The target is a DsrE family protein from a Deltaproteobacteria bacterium.

Target sequence: MAKIVVIISHGSNSDKSSIAMTIANAAKSGGHEVAVFLTSDAVYLAKHGYADSSVYRPFKGLEELVNSYLEAKGTMWACAPCVIHRGLKNEDMLEGVVVTGAGSLLEWIAAGAQTVCY

Starting nanobody, numbered sequentially along the chain: QVQLVESGGGLVQPGGRLRLSCAASGFTSSGFYGQWYRQSPGTERELVAAITDDGSLTDYGDSVKGRFTISRDNAKTTVYLEMNSLKPEDTATYYCSANGPYGPYWGRGTQVTVSS

In silico complex, binder last:
Amino acid sequence: MAKIVVIISHGSNSDKSSIAMTIANAAKSGGHEVAVFLTSDAVYLAKHGYADSSVYRPFKGLEELVNSYLEAKGTMWACAPCVIHRGLKNEDMLEGVVVTGAGSLLEWIAAGAQTVCY
Amino acid sequence: QVQLVESGGGLVQPGGRLRLSCAASGFTSSGFYGQWYRQSPGTERELVAAITDDGSLTDYGDSVKGRFTISRDNAKTTVYLEMNSLKPEDTATYYCSANGPYGPYWGRGTQVTVSS
Repeated sequence: MAKIVVIISHGSNSDKSSIAMTIANAAKSGGHEVAVFLTSDAVYLAKHGYADSSVYRPFKGLEELVNSYLEAKGTMWACAPCVIHRGLKNEDMLEGVVVTGAGSLLEWIAAGAQTVCY
Repeated sequence: QVQLVESGGGLVQPGGRLRLSCAASGFTSSGFYGQWYRQSPGTERELVAAITDDGSLTDYGDSVKGRFTISRDNAKTTVYLEMNSLKPEDTATYYCSANGPYGPYWGRGTQVTVSS
């Protein structure tokens, strides 16, 4: 069992966000301790409706990947400066998303978390 | 072990000023995403103001923008809310919030009453 942070910087117009969420779901299913840290344009993944039309075959649709992760009680952070810079409000966010910053990431790293970046 | 303690609430006349403080302890880092919420009886909590861990960016609810100012002093691990031009509709319990890795920590709240 590992402690893993998946750092995502791409929005729905890149297959990287779909790859990252696929890994996050697989790690969660494998019984690992997982956090997804959304940075830059990836904070939009946490917004209601944003990912609903994004599909990069053979990956599952991005909305499905995000919802599956959150329904499995996956930890998901949205970078606070990134959220504020883009005008996103708390009511825009999917249920379970935590707006936070470097402190949460560094707390996990200090506890031995390995990082995977997209 | 994380604790948030609000202070500075009270009764004030319309047009008055108050300064709320939120003293934080038990965090493992020097900064945190700080927030002020408020709630009147029979309503949902609403965001009043937010500030990034280093203080570089702030955000405000539409009803308080231009009247309220959020700030922080990381040497004291404290977040402030300066409230000016207070109106009766600002009457509420004000809650400090700070987000950790698994969600927000909350203070117990401080009452602000704006009444002539």

All structures and binding effects here are predictions from computer-built interfaces, not measurements.

What does the binder substitution L57→F do in CDR2? The mutant ranks far worse, and the starting design remains the incumbent. L57 rests against P81 and I84 on a target helix, whereas the phenylalanine mutant cannot be placed reliably. A rigid aromatic ring may be too bulky for this small hydrophobic patch.

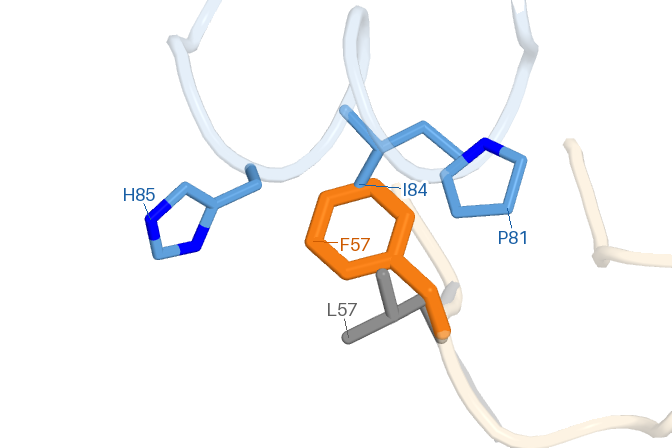
L57→F is laid onto the earlier pose near target P81, I84 and H85, with the old side chain gray, the new one orange and target residues blue. The close-ups each come from a single predicted structure, whose polar contacts are dashed; the description keeps to bonds found in a majority of the models.

How does the binder fare with G31→L in CDR1 and P101→T in CDR3? It ranks better, and both substitutions are carried forward. L31 reaches target G103, where glycine had no steady contact. T101 keeps proline's backbone hydrogen bond to target W77 and adds bonds to S104 and E107. Binder G100 gains backbone bonds to target T100 and S104, although binder Y102 loses touch with target W108. Threonine offers hydrogen-bond donors that proline lacks, but either substitution could account for the gain.

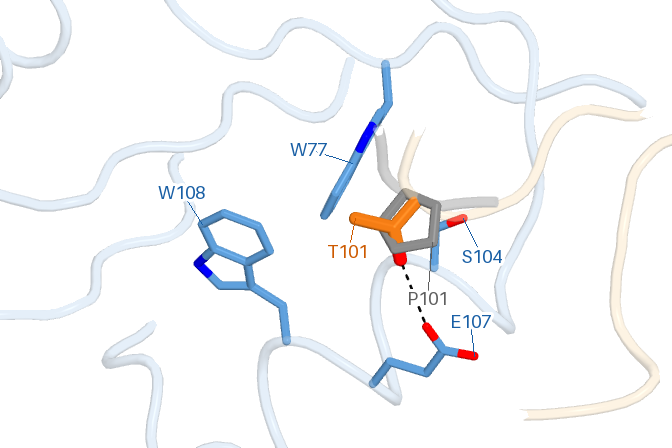
P101→T is shown with target W77, S104, E107 and W108.

What follows from L31→I in CDR1 together with T52→N in CDR2? By the model, this mutant is much less likely to bind. In the incumbent, L31 lies against target G103 and T52 against target A80 and P81. The mutant has no dependable pose, so its contacts cannot explain the drop. Asparagine may be too polar for those nonpolar neighbors, or isoleucine may have the wrong shape.

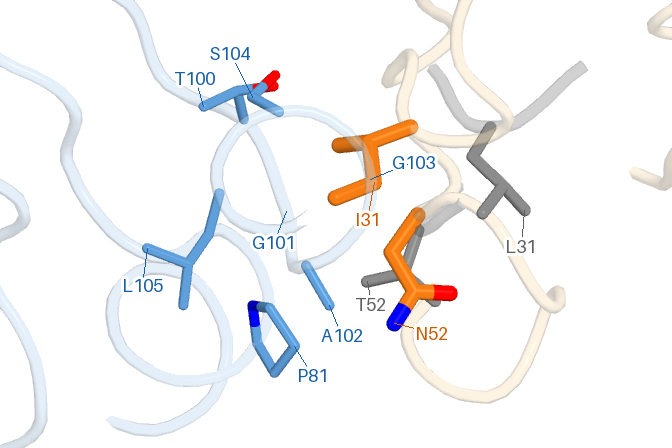
T52→N and L31→I are laid onto the earlier pose near target P81 and the stretch from T100 to L105.

And if binder L31→Y is paired with G100→N in CDR3? The ranking falls a long way, and the model finds no convincing placement. Both substitutions add bulk where the binder runs close to the target, with L31 against target G103 and the G100 backbone bonded to target T100 and S104. Crowding is plausible, though its source is unresolved.

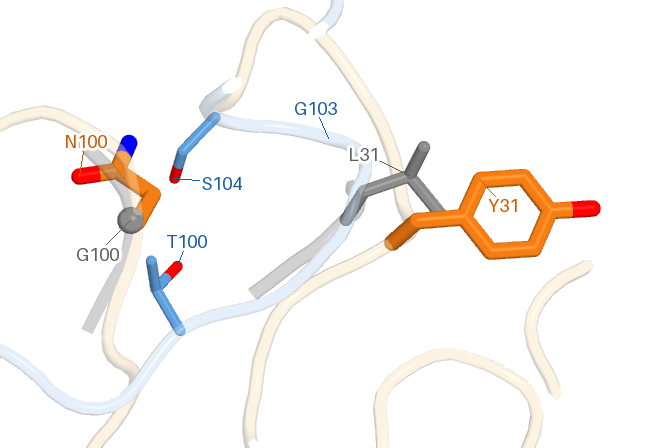
G100→N and L31→Y are shown with target T100, G103 and S104.

Where do N99→E and T101→P, both in CDR3, leave the design? It ranks worse than the incumbent. E99 still touches target V98 but lacks asparagine's hydrogen bond to the backbone of target V99. P101 touches target W77 and E107 without threonine's hydrogen bonds, and binder G100 loses its backbone bonds too. New contacts elsewhere, including one from binder Y102 to target K3, apparently do not make up for that network.

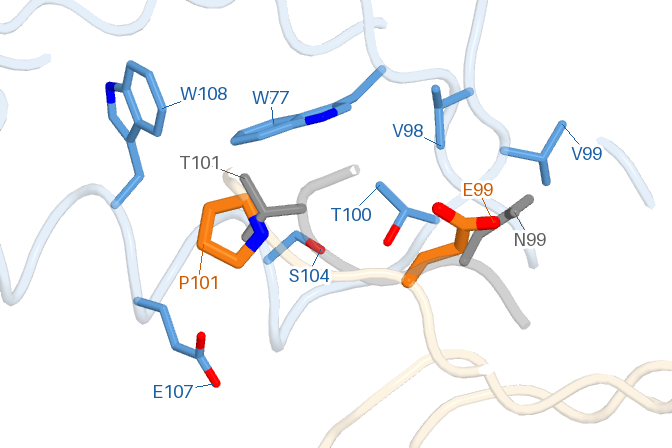
T101→P and N99→E are shown with target W77, V98, V99, T100, S104 and E107.

What about Y33→F in CDR1 with D53→W in CDR2? This mutant ranks far worse and has no trustworthy pose. Y33 sits against target A80 and V99, while D53 only grazes the target's G101, A102 and G103. Tryptophan may not fit so near the target backbone, or the tyrosine hydroxyl may be missed.

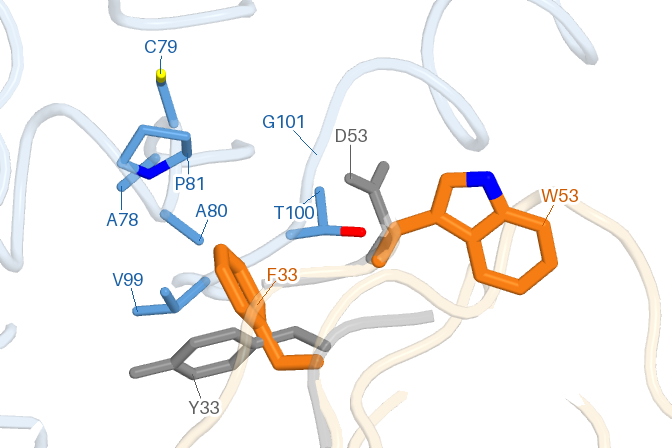
Y33→F and D53→W are laid onto the earlier pose near target A80, P81, V99, T100 and G101.

How does L57→I compare in CDR2? The ranking is essentially unchanged, and the incumbent keeps its leucine. Isoleucine covers target P81 and I84 just as leucine does. Given the phenylalanine result, this patch seems to accept a change in branching more readily than a large ring.

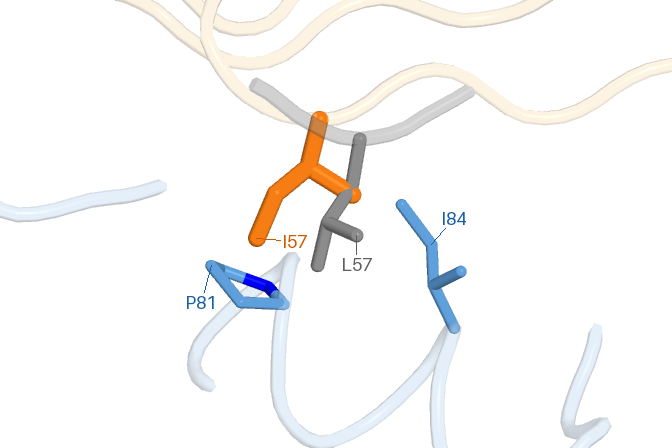
L57→I is shown with target P81 and I84.

What happens with N99→I and G103→V in the binder's CDR3? Binding becomes much less likely, by the model, and no pose is reliable. Isoleucine cannot supply the side-chain hydrogen bond that N99 makes to the backbone of target V99. Binder G103 merely brushes target V98, but glycine may allow a loop shape that valine resists. Either substitution could be responsible.

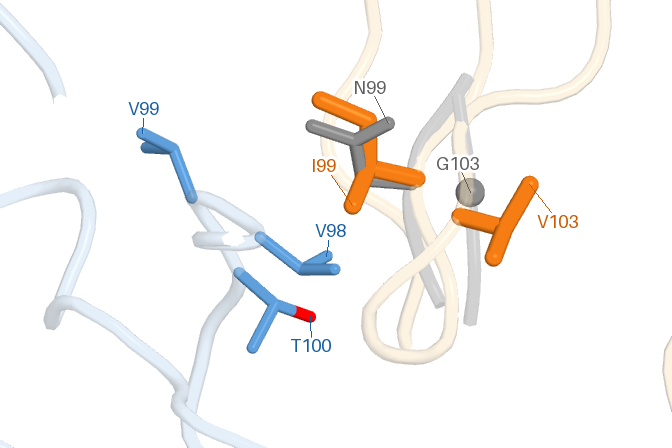
N99→I and G103→V are laid onto the earlier pose near target V98, V99 and T100.

How do T28→D and Y33→F work together in CDR1? The mutant ranks far below the incumbent, with its placement uncertain. T28 hydrogen-bonds to target E107, so aspartate would bring one negative charge toward another. Y33→F keeps the ring that meets target A80 and V99 but removes its hydroxyl. Both mutants carrying it fare badly, which casts suspicion on it without isolating its effect.

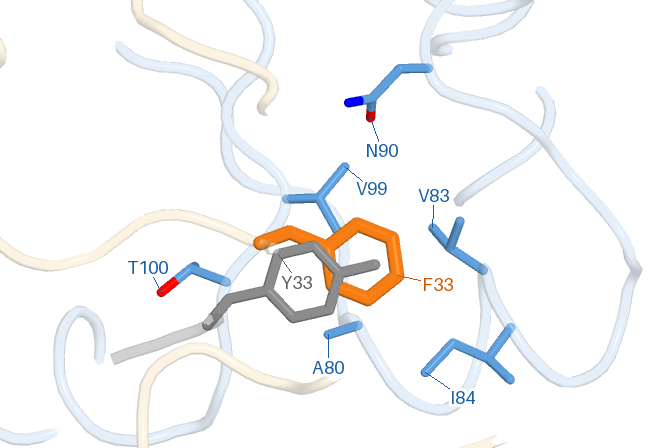
Y33→F is shown with target A80, V83, I84, N90, V99 and T100.

What is the effect of P104→R in the binder's CDR3? The mutant ranks far better and becomes the incumbent. Proline had no steady target contact, while arginine lies along target N90 and forms a salt bridge with E91. Framework Y37 moves its hydrogen bond from target N90 to E91, and binder N99 picks up N90. Binder N99 loses contact with target V98, and G100 loses its bond to target T100. The gain belongs to this single substitution, probably because a long, positive side chain can reach an acidic partner.

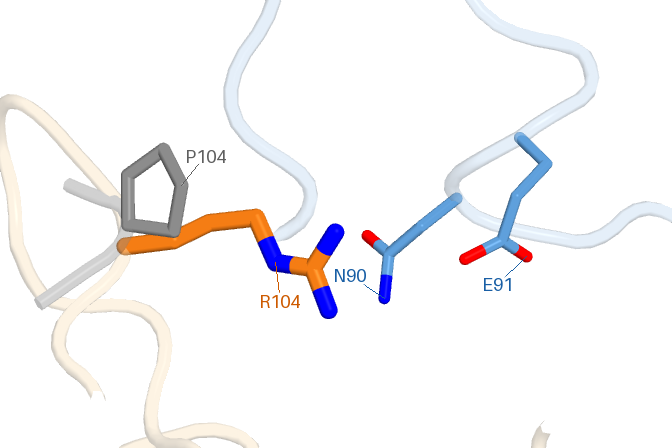
P104→R is shown with target N90 and E91.

With R104 in place, what do N99→D and T101→G do to CDR3? The design ranks far worse. The pose shifts, and D99 trades target N90 and V99 for hydrogen bonds around target T100, G101, G103 and S104. Binder G101 retains none of threonine's bonds to target W77, S104 and E107. Binder Y37 loses target E91, and Y102 loses a bond to W108 that the incumbent had regained. The new bonds seem a poor exchange for the earlier arrangement.

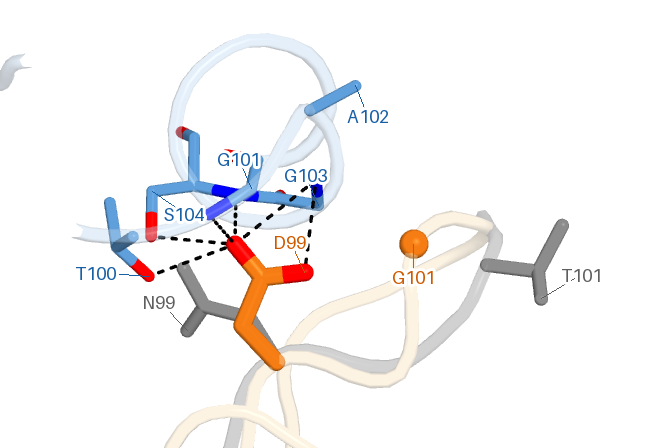
N99→D and T101→G are shown near target T100 through S104, with the old binder laid onto the new pose.

What comes of T52→V in CDR2 plus G100→L in CDR3? The model finds this mutant more likely to bind, and both substitutions join the incumbent. V52 touches target A80 and P81 as threonine did, with a methyl replacing the hydroxyl, which may suit that nonpolar surface. L100, like glycine, only skims the target. Binder D53 gains a hydrogen bond to the backbone of target A102, and T101 gains a backbone bond to S104 while packing less against W77. Neither substitution can be credited alone.

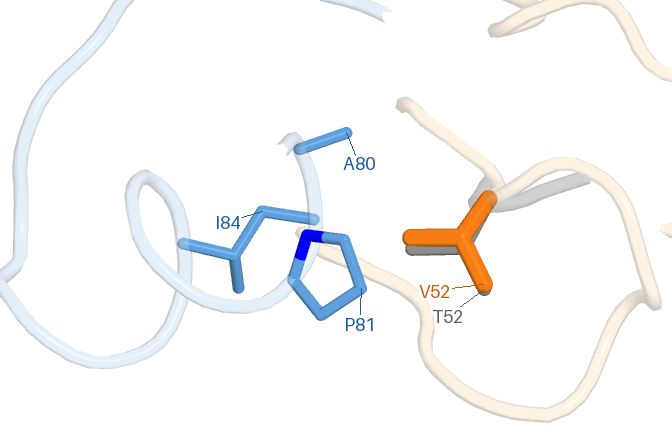
T52→V is shown with target A80, P81 and I84.

How does the binder respond to L100→V and T101→V in CDR3? Its ranking drops sharply. Position 100 stays in faint contact. V101 lies against target W77, S104 and W108, but loses the backbone bond to W77 and threonine's side-chain bonds to S104 and E107. Binder Y102 also loses its bond to W108. Valine is close to threonine in shape, so the missing hydroxyl is a likely cause, though L100→V may contribute.

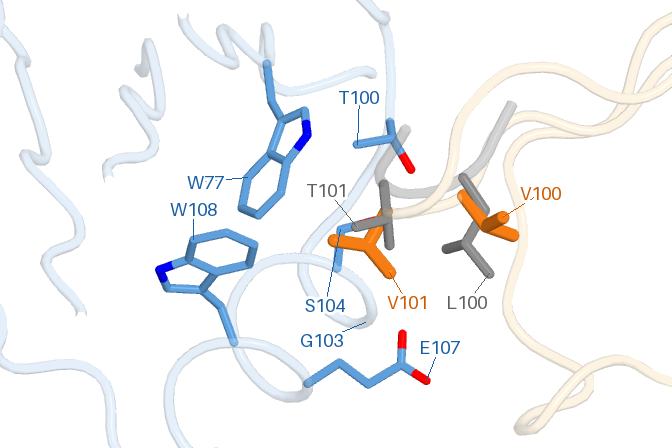
T101→V and L100→V are shown with target W77, T100, G103, S104, E107 and W108.

Where does the CDR3 pair T101→D and Y102→Q rank? Far below the incumbent. D101 keeps the backbone bonds to target W77 and S104 and bonds to W108, but puts a negative charge beside E107. Q102 meets target T75 instead of lying against W108 as tyrosine did. Charge repulsion and lost aromatic contact are both plausible costs.

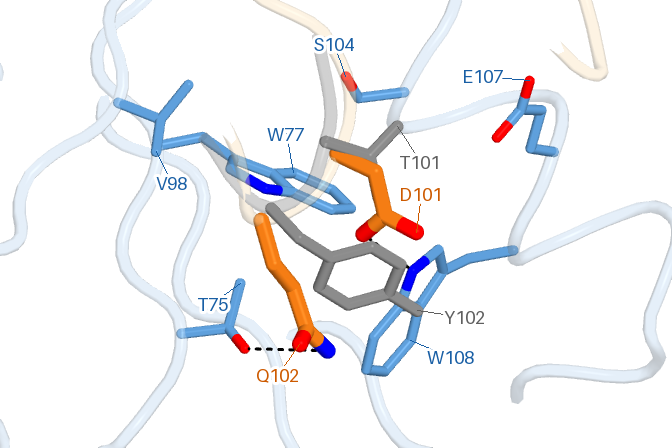
T101→D and Y102→Q are shown with target T75, W77, S104, E107 and W108.

What does Y102→L do by itself in CDR3? It leaves the design much less likely to bind, by the model. Tyrosine both hydrogen-bonds to target W108 and leans against it, whereas leucine holds no steady contact. Binder T101 settles against target W77, evidently without compensating. In this incumbent, position 102 appears to need more than a hydrophobic side chain.

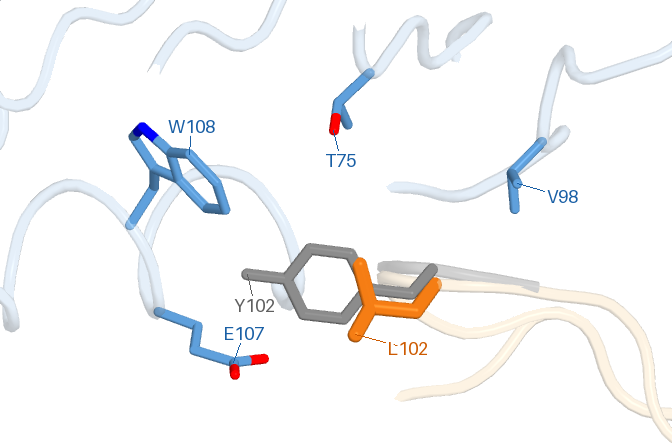
Y102→L is shown with target T75, V98, E107 and W108.

How do T58→I and D59→I play out in CDR2? The mutant ranks far worse. Position 58 loses its faint contact with target I84. I59 still touches I84 but cannot form aspartate's salt bridge with target K89. Binder L47 also loses K89, and Y37 loses target E91. The missing charge pair may loosen this whole edge, though the substitutions are not tested separately.

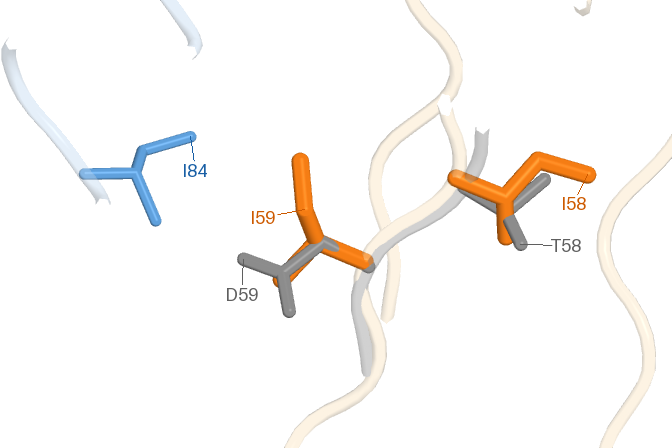
D59→I and T58→I are shown near target I84, with the old binder laid onto the new pose.

What results from binder L57→V in CDR2 with G103→V in CDR3? The ranking is much worse, and the model cannot settle on a pose. Valine at 57 may be too short to cover target P81 and I84. However, G103→V, at a position that earlier just brushed target V98, now appears in another poorly ranked mutant, so a disturbed loop is also plausible.

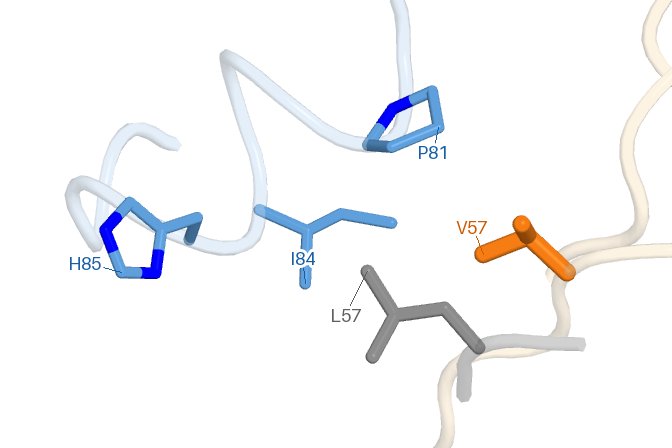
L57→V is shown with target P81, I84 and H85.

The best design overall carries G31→L, T52→V, G100→L, P101→T and P104→R. It ranks far better than the start, and its predicted interface is confident.

Final sequence: QVQLVESGGGLVQPGGRLRLSCAASGFTSSLFYGQWYRQSPGTERELVAAIVDDGSLTDYGDSVKGRFTISRDNAKTTVYLEMNSLKPEDTATYYCSANLTYGRYWGRGTQVTVSS

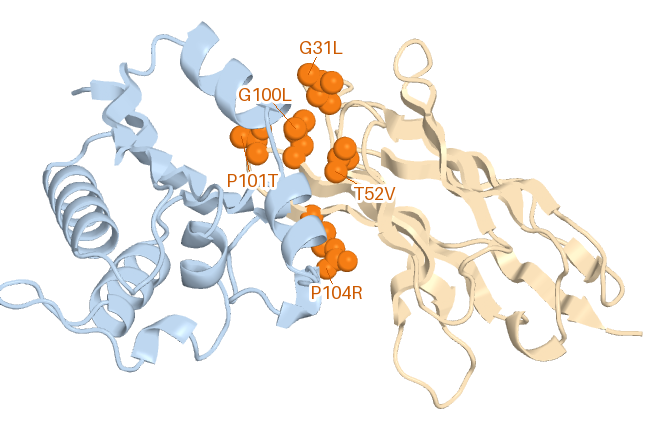
The final complex is shown with the target pale blue, the binder pale orange and side chains that differ from the start as orange spheres.

The predictions favor a binder that covers a hydrophobic patch and surrounds it with matched polar partners. Target A80, P81, I84 and V99 suit binder Y33, valine at 52 and a medium aliphatic side chain at 57, where leucine and isoleucine perform alike. Binder L31 rests against target G103.

The target's K89, N90 and E91 call for complementary charges and hydrogen bonds. Arginine at binder 104 pairs with E91 and is the clearest single gain. Binder D59 pairs with K89, Y37 bonds to E91, and Q35 and N99 bond to N90, with N99 also holding the backbone of target V99. Around target W77, S104, E107 and W108, the favored side chains are a small hydroxyl-bearing threonine at binder 101 and tyrosine at 102, with binder T28 also bonding to E107.

Single substitutions argue against phenylalanine at binder 57 and leucine at 102. Paired substitutions give less certain warnings against putting acidic residues near target E107, removing the hydroxyls of binder Y33 or T101, and replacing binder D59, N99 or G103.